The target is the Activator of Hsp90 ATPase homologue 1/2-like C-terminal domain-containing protein from Maritalea.

Target sequence: MTEPMSVTKTVMVPADAGKAFDVFVARMGKWWPKSHSILQNEVQDVVVELKPEGRWYEHDGQGNEADWGYVKSFEHGDHLLLCWQLTADWARDEALDTEVYVTFENKGDMTEVTLTHRLLENYGDRAAEMKAAFEAPNAWADMMTSFAERFDALAA

Starting nanobody, numbered sequentially along the chain: QVQLQESGGGLVQPGGSLRLSCSASGSISSFNAVGWYRQALGKQRELVANIPGFFLTAYIDSVKGRFTISRDNAKNMVYLQMNSLKPEDTAVYFCNAKRAKSYNSPELDEYWGQGTQVTVSS

The two are predicted to dock like this:
């Protein structure tokens, strides 16, 4: 019996959901902490190719790219569903199926952005370890805080 | 070829502290993860702590709050600060590094140091 495992983090940003979506996706390389990378060289950008089966990857601008996963689905201003395919040893495995589900919900003059990394049970024997890793303060919490703190500058 | 060399082990009384160091012959920023394992006499080697290249530091429960892993990429060093040492921490401590064979491959090369003995006894 495999119990569902996930990690959820929520932040608020001062814009409508469409704008929040645009900054989240198009400016990911600007708000994603540079320490959060598997590249040997300094990360230049983090890219989401916004189409079904589009790539989710980082690059150094020197011809090296490291894929993290791909786009499963999206609707502008509503949600982004990504497949995260980095193993418990932080290497890419195309057979790994975990999901980063991001929703954007208008709340007055703000947007509530919720990220859920789910299907963590698919890490098998390493699932509890990976859930603890993603729950750590320097994981999704740090990434979502960076997004929220940098939002105004990136939205301008 | 990457070579890892540990230092800083020794004999210490319960409650004492040690700082282990691991020197790498190449850039440690190129690894998917670096960390420390230990093997007590008659036991299997176990993870103590690691720092993946993707930032997430992990510790086994028995050392949380007492041990701190860190790294200095400029010096190609990995450290393990061990405080409040207990007799059950007695083991050979090994530095470990893992690197994917390519950015888009699940296959890893794994590198080990020779080990450094830590003995906690009165």
């Amino acid at each position: 019996m495999t119990e569902p495992m996930s990690v959820t983090k929520t932040v608020m940003v001062p814009a409508d959901a469409g704008k929040a979506f645009d900054v989240f996706v198009a400016r990911m390389g600007k708000w994603w902490p540079k320490s959060h990378s598997i590249l040997q060289n300094e990360v230049q950008d983090v890219v989401v190719e916004l189409k079904p089966e589009g790539r989710w990857y980082e690059h150094d601008g020197q011809g090296n790219e490291a894929d993290w996963g791909y786009v499963k689905s999206f609707e502008h201003g509503d949600h982004l569903l990504l497949c995260w395919q980095l193993t418990a040893d932080w290497a890419r495995d195309e057979a790994l199926d975990t999901e980063v589900y991001v929703t954007f919900e208008n709340k007055g003059d703000m947007t509530e952005v919720t990220l859920t990394h789910r299907l963590l049970e698919n890490y098998g024997d390493r699932a509890a370890e990976m859930k603890a890793a993603f729950e750590a303060p320097n994981a999704w919490a740090d990434m979502m805080t960076s997004f929220a703190e940098r939002f105004d500058a990136l939205a301008a | 070829q990457v070579q890892l060399q540990e230092s800083g082990g020794g004999l210490v009384q319960p409650g004492g502290s040690l700082r282990l160091s691991c020197s790498a012959s190449g850039s440690i920023s190129s690894f998917n993860a670096v960390g420390w394992y230990r093997q007590a006499l008659g036991k299997q080697r176990e993870l103590v702590a690691n720092i993946p290249g993707f930032f997430l530091t992990a510790y086994i429960d028995s050392v949380k709050g007492r041990f701190t892993i860190s790294r200095d990429n400029a010096k190609n060093m990995v450290y393990l600060q061990m405080n409040s040492l207990k007799p059950e921490d007695t083991a050979v401590y090994f530095c470990n590094a893992k690197r994917a064979k390519s950015y888009n491959s699940p296959e890893l090369d794994e590198y080990w140091g020779q080990g450094t003995q830590v003995t906690v006894s009165s």

The structures and binding effects described here may be plausible, but all are computed, not measured.

We begin with Y103M, in the binder's CDR3, which is predicted to impair binding greatly. The tyrosine lies against target L39, N64 and A66 and hydrogen-bonds to the backbone of Q40. With methionine, the binder can no longer be placed reliably. The broad ring and its hydroxyl are probably both missed, and the starting design remains the running best.

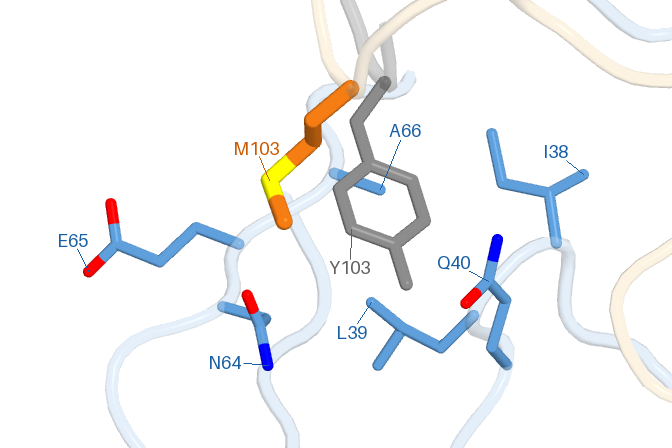
Y103M overlaid on the earlier pose near target L39, Q40, N64 and A66, with the old side chain in gray, the new one in orange and target residues in blue. Here and below, any dashes link polar atoms that lie close in one sampled model; the discussion ignores those that don't recur across predictions.

S30A, in CDR1, leaves predicted binding essentially unchanged. Alanine touches target Q40 just as serine does, so the hydroxyl seems dispensable here, although some CDR2 contacts drop away. We keep the serine.

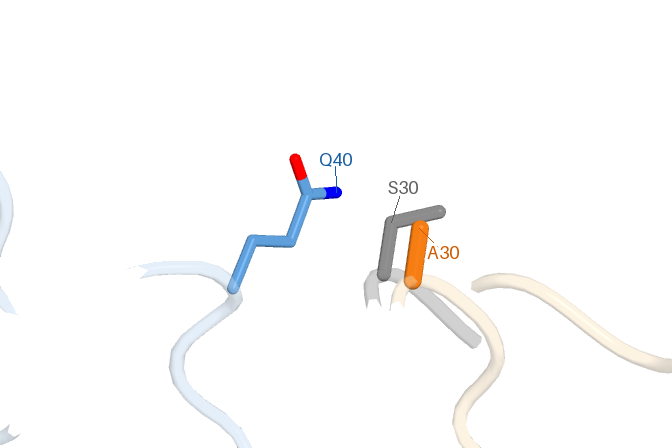
S30A beside target Q40.

With N104W in CDR3, we get a large predicted loss. The asparagine hydrogen-bonds to the backbone of target D67, whereas the tryptophan variant has no trustworthy pose. A bulky indole presumably cannot stand in for a small amide so close to the target's main chain.

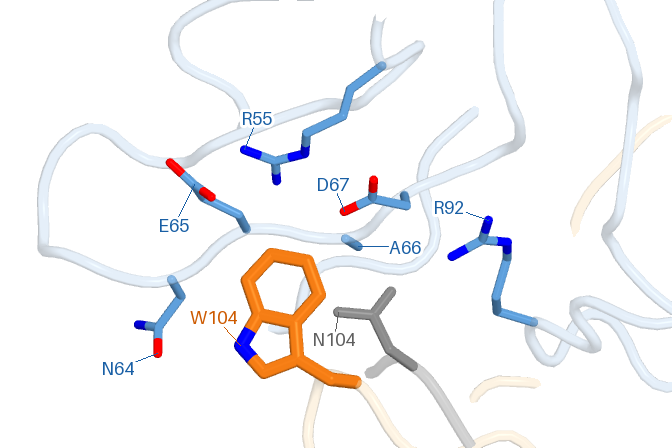
N104W overlaid on the earlier pose, near target A66, D67 and R92.

The CDR2 variant F54L is predicted to bind worse. The phenylalanine sits in a pocket formed by target W32, H36, S37, I38, W68, W84, L86 and W90, and with leucine the binder's placement becomes uncertain. Leucine is hydrophobic too, but a pocket so rich in tryptophan likely prefers a larger, flat aromatic partner.

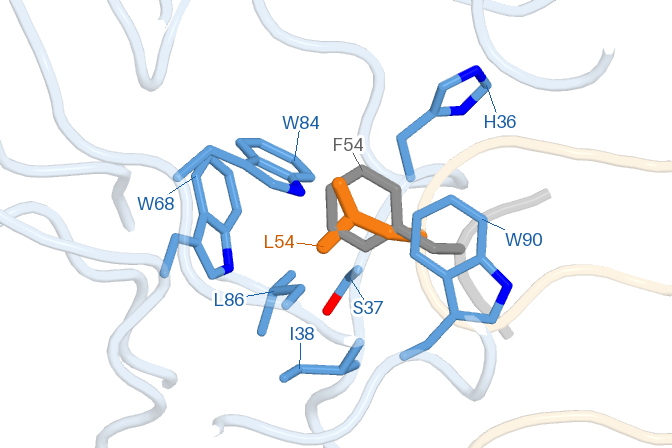
F54L among target H36, I38, W68, W84 and W90.

Next door, G53D is predicted to impair binding. Glycine and aspartate both merely graze target S35 and S37, but in the variant, binder L56 loses its hold on target W90, F134 and A139. A charge with no partner may be unsettling this hydrophobic loop.

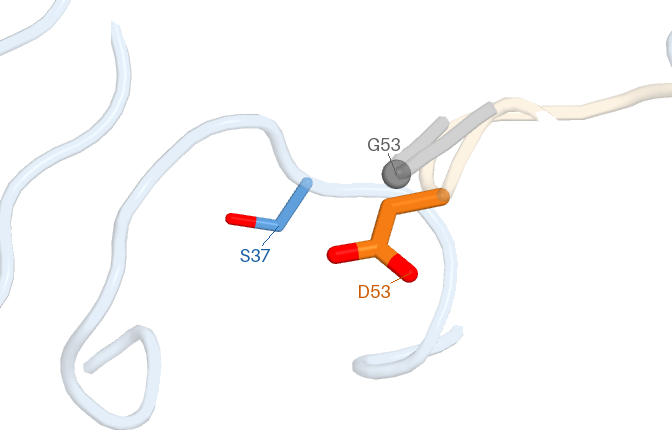
G53D beside target S37.

P52L, also in CDR2, is predicted to improve binding. Proline rests only on target W90, while leucine keeps that contact and reaches A88, D89 and M130. The longer nonpolar side chain apparently covers enough new surface to compensate for binder F54 slipping away from target W32, H36 and S37. This variant becomes the running best.

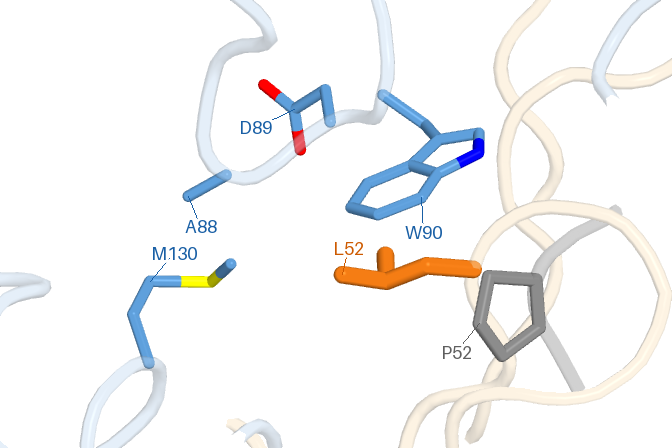
P52L with target A88, D89, W90 and M130.

R99K+S102G, in CDR3, gives a predicted gain. Neither position touches the target consistently, before or after, so the contacts offer no explanation, and we cannot say which replacement is responsible. Both are carried forward alongside P52L.

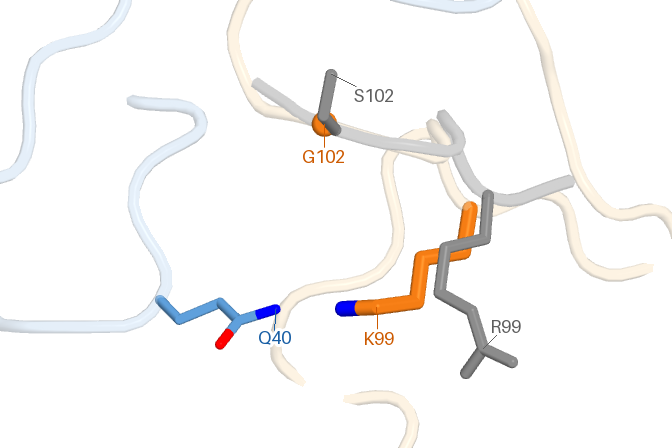
R99K+S102G, shown with target Q40.

Further along CDR3, S105D brings a predicted loss. Serine and aspartate alike only skim target A91 and R92. You might expect the new carboxylate to pair with that arginine, but no salt bridge appears, and the contacts leave the loss unexplained. Serine stays.

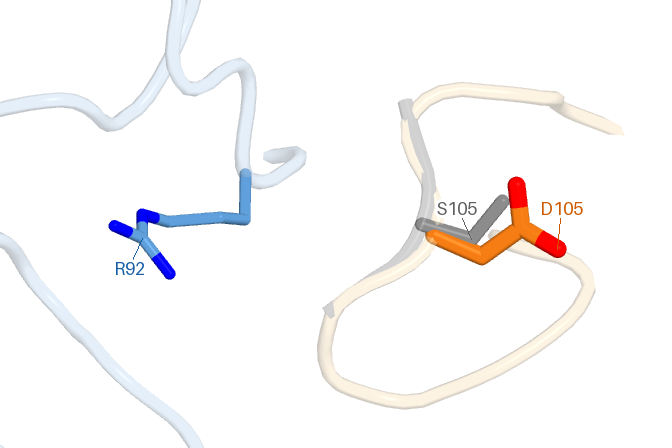
S105D near target R92.

Back in CDR2, the F55T variant is predicted to bind better. In the running best, the phenylalanine leans on target H36, W90 and M143. Threonine trades that packing for a hydrogen bond to H36 and preserves the backbone hydrogen bond to target N138. Elsewhere, binder S30 gains a hydrogen bond to target Q40, while binder F54 and L108 pick up target S37 and A91, respectively. A small polar residue may let the loop settle more comfortably. F55T joins the running best.

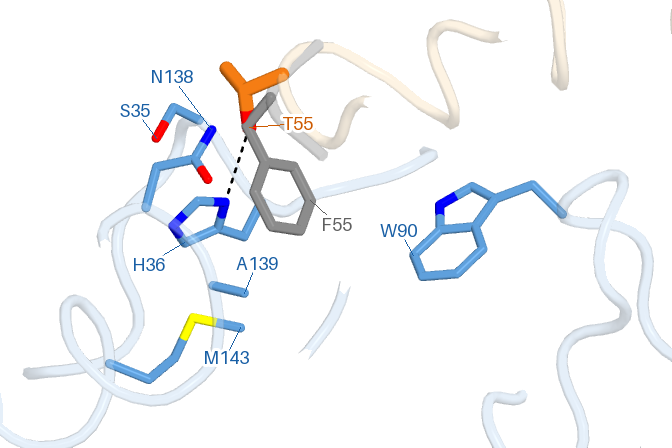
F55T with target H36, W90, N138 and M143.

Now take G53L, which is predicted to improve binding. Glycine hardly reaches target W90, whereas leucine nestles against both W90 and I38. Binder N50 also gains a hydrogen bond to target D89, and binder F54 adds target H36 and W68, although a few other CDR2 contacts go. Leucine seems to fill a nonpolar gap that aspartate could not use, and we carry it forward.

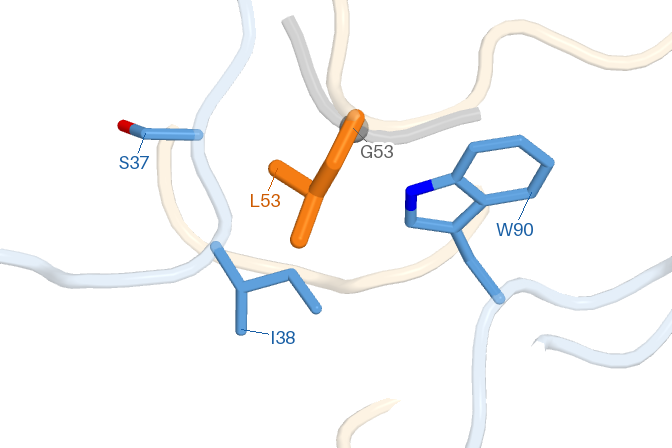
G53L with target S37, I38 and W90.

For F54M, the result is a large predicted loss. The ring is by now surrounded by target W32, H36, S37, W68, W84 and W90, while methionine only brushes S35. New contacts elsewhere, from binder L47 to target E129 and binder P106 to target D93, evidently cannot make up for the vacated pocket.

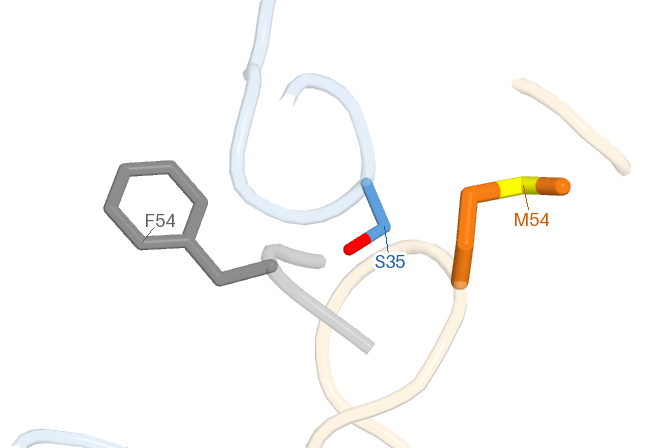
F54M near target S35, with the earlier binder overlaid on the new pose.

F54L, this time made on the current running best, is predicted to impair binding severely. Like methionine, leucine gives up the pocket and is left at the edge of target S35, and binder L56 loses target F134. Together, these variants suggest that hydrophobicity alone is not enough and that the ring's size and shape matter.

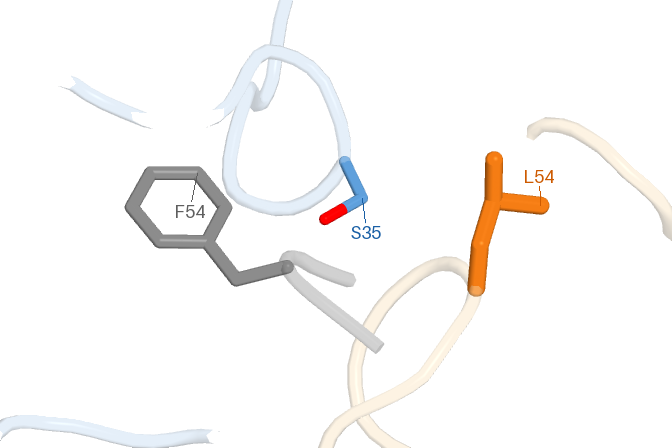
F54L near target S35, with the earlier binder superimposed on the new pose.

The CDR3 variant K99V is predicted to bind much worse. Lysine has only a glancing contact with target Q40, yet with valine no dependable complex emerges, so direct contacts explain little. Perhaps the loop accepts a long, charged arginine or lysine but changes shape around a short, branched valine.

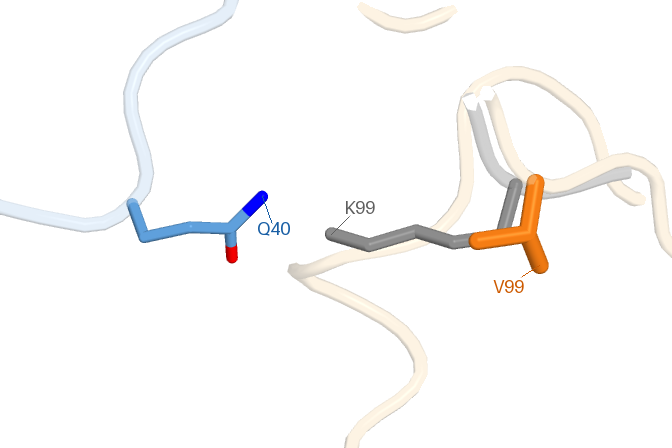
K99V, shown with target Q40.

In CDR1, N32M produces a large predicted loss. The asparagine lies against target W90 and hydrogen-bonds to its backbone. Methionine's side chain cannot replace that bond, which may be why the variant's binding arrangement is left uncertain.

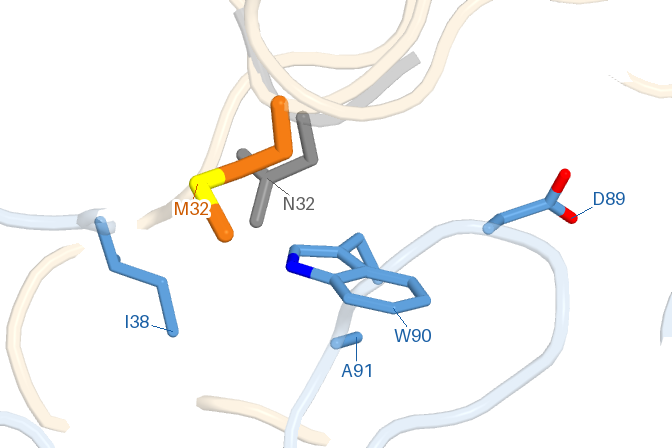
N32M overlaid on the earlier pose, near target D89, W90 and A91.

A58N, in CDR2, is predicted to impair binding sharply. Alanine's methyl group rests against E129, in a target helix, and with asparagine the binder finds no convincing position. There may simply be too little room for a larger, polar side chain.

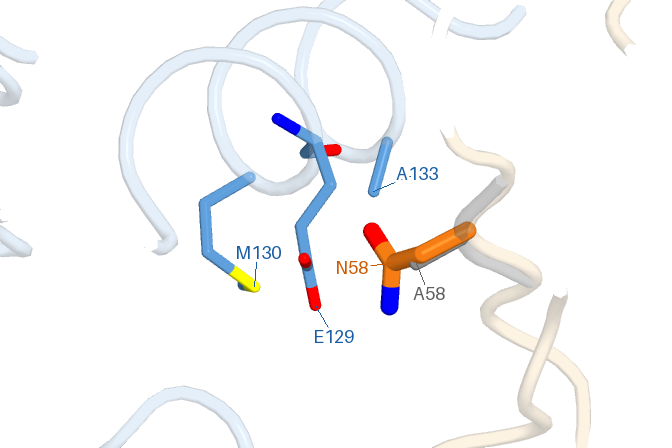
A58N overlaid on the earlier pose, beside target E129, M130 and A133.

L52G+Y103R alters CDR2 and CDR3 together and is predicted to bind far worse. Glycine gives up leucine's contacts with target D89 and M130 and scarcely meets W90. Arginine makes only marginal contacts, losing the tyrosine's packing against target I38, L39, N64 and A66 and its hydrogen bond to the Q40 backbone. The bond between binder N50 and target D89 goes as well. Either replacement could be costly, and this variant cannot separate them.

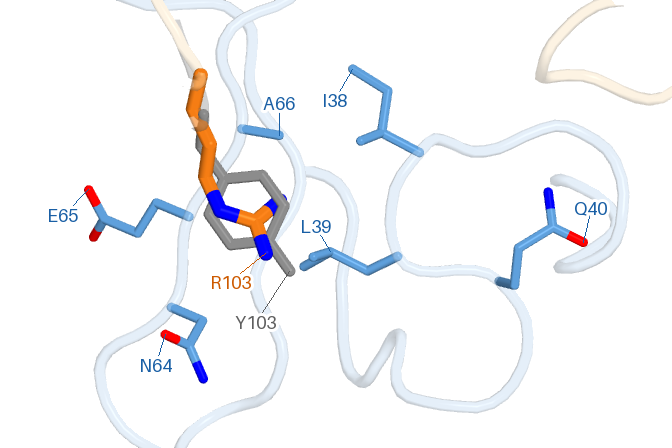
Y103R among target I38, L39, Q40, N64 and A66.

With L53Y in CDR2, we see a large predicted loss. Tyrosine keeps the contact with target I38, adds S37 and even hydrogen-bonds to the I38 backbone. But it lets go of W90, and binder F54 loses target W68 and W84. The bigger ring probably shifts its neighbor within the pocket, at a cost the new hydrogen bond does not cover.

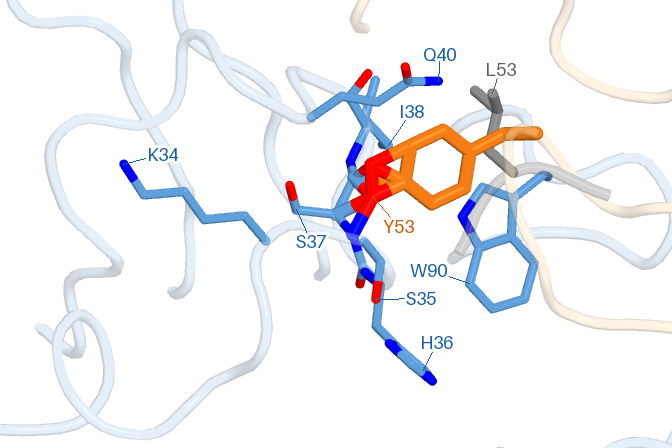
L53Y with target S37, I38 and W90.

The best design overall therefore carries P52L+G53L+F55T+R99K+S102G. It is predicted to bind far better than the starting nanobody, and its interface is modelled with confidence.

Final sequence: QVQLQESGGGLVQPGGSLRLSCSASGSISSFNAVGWYRQALGKQRELVANILLFTLTAYIDSVKGRFTISRDNAKNMVYLQMNSLKPEDTAVYFCNAKKAKGYNSPELDEYWGQGTQVTVSS

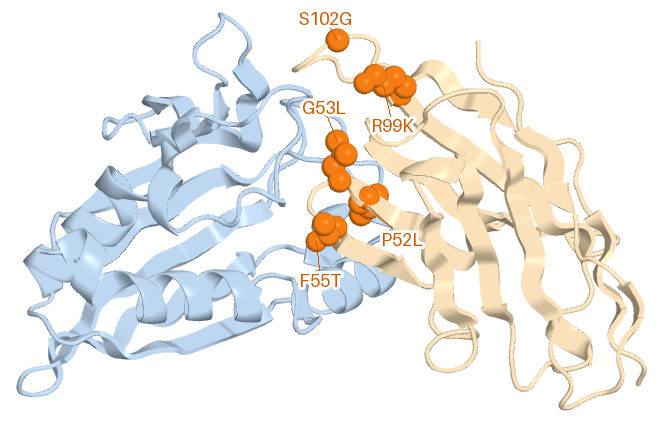
The whole final complex, with the target in pale blue, the binder in pale orange and side chains that differ from the start as orange spheres.

So what does this target want from a binder? The predictions favor a CDR2 that places the aromatic ring of F54 in the target's tryptophan-lined pocket, with leucines at binder positions 52 and 53 gathered around target W90. Binder L56 lies there too, though it is never varied. At binder position 55, a small polar threonine is preferred to phenylalanine, and at 58, alanine is preferred to asparagine.

Around that core, the predictions favor side chains that hydrogen-bond to the target's backbone: binder N32 to target W90, binder Y103 to target Q40, and binder N104 to target D67. Target D89 is held by a hydrogen bond from binder N50 and a salt bridge from binder K98, neither tested by replacement. Binder K99 and G102 are favored as a pair, for reasons the contacts do not reveal.

On the binder, the predictions argue against leucine or methionine at 54, aspartate at 53 or 105, valine at 99, and giving up the side chains that bond to the target's backbone. They also argue against tyrosine at 53, where new contacts come with a poorer fit of F54 in its pocket.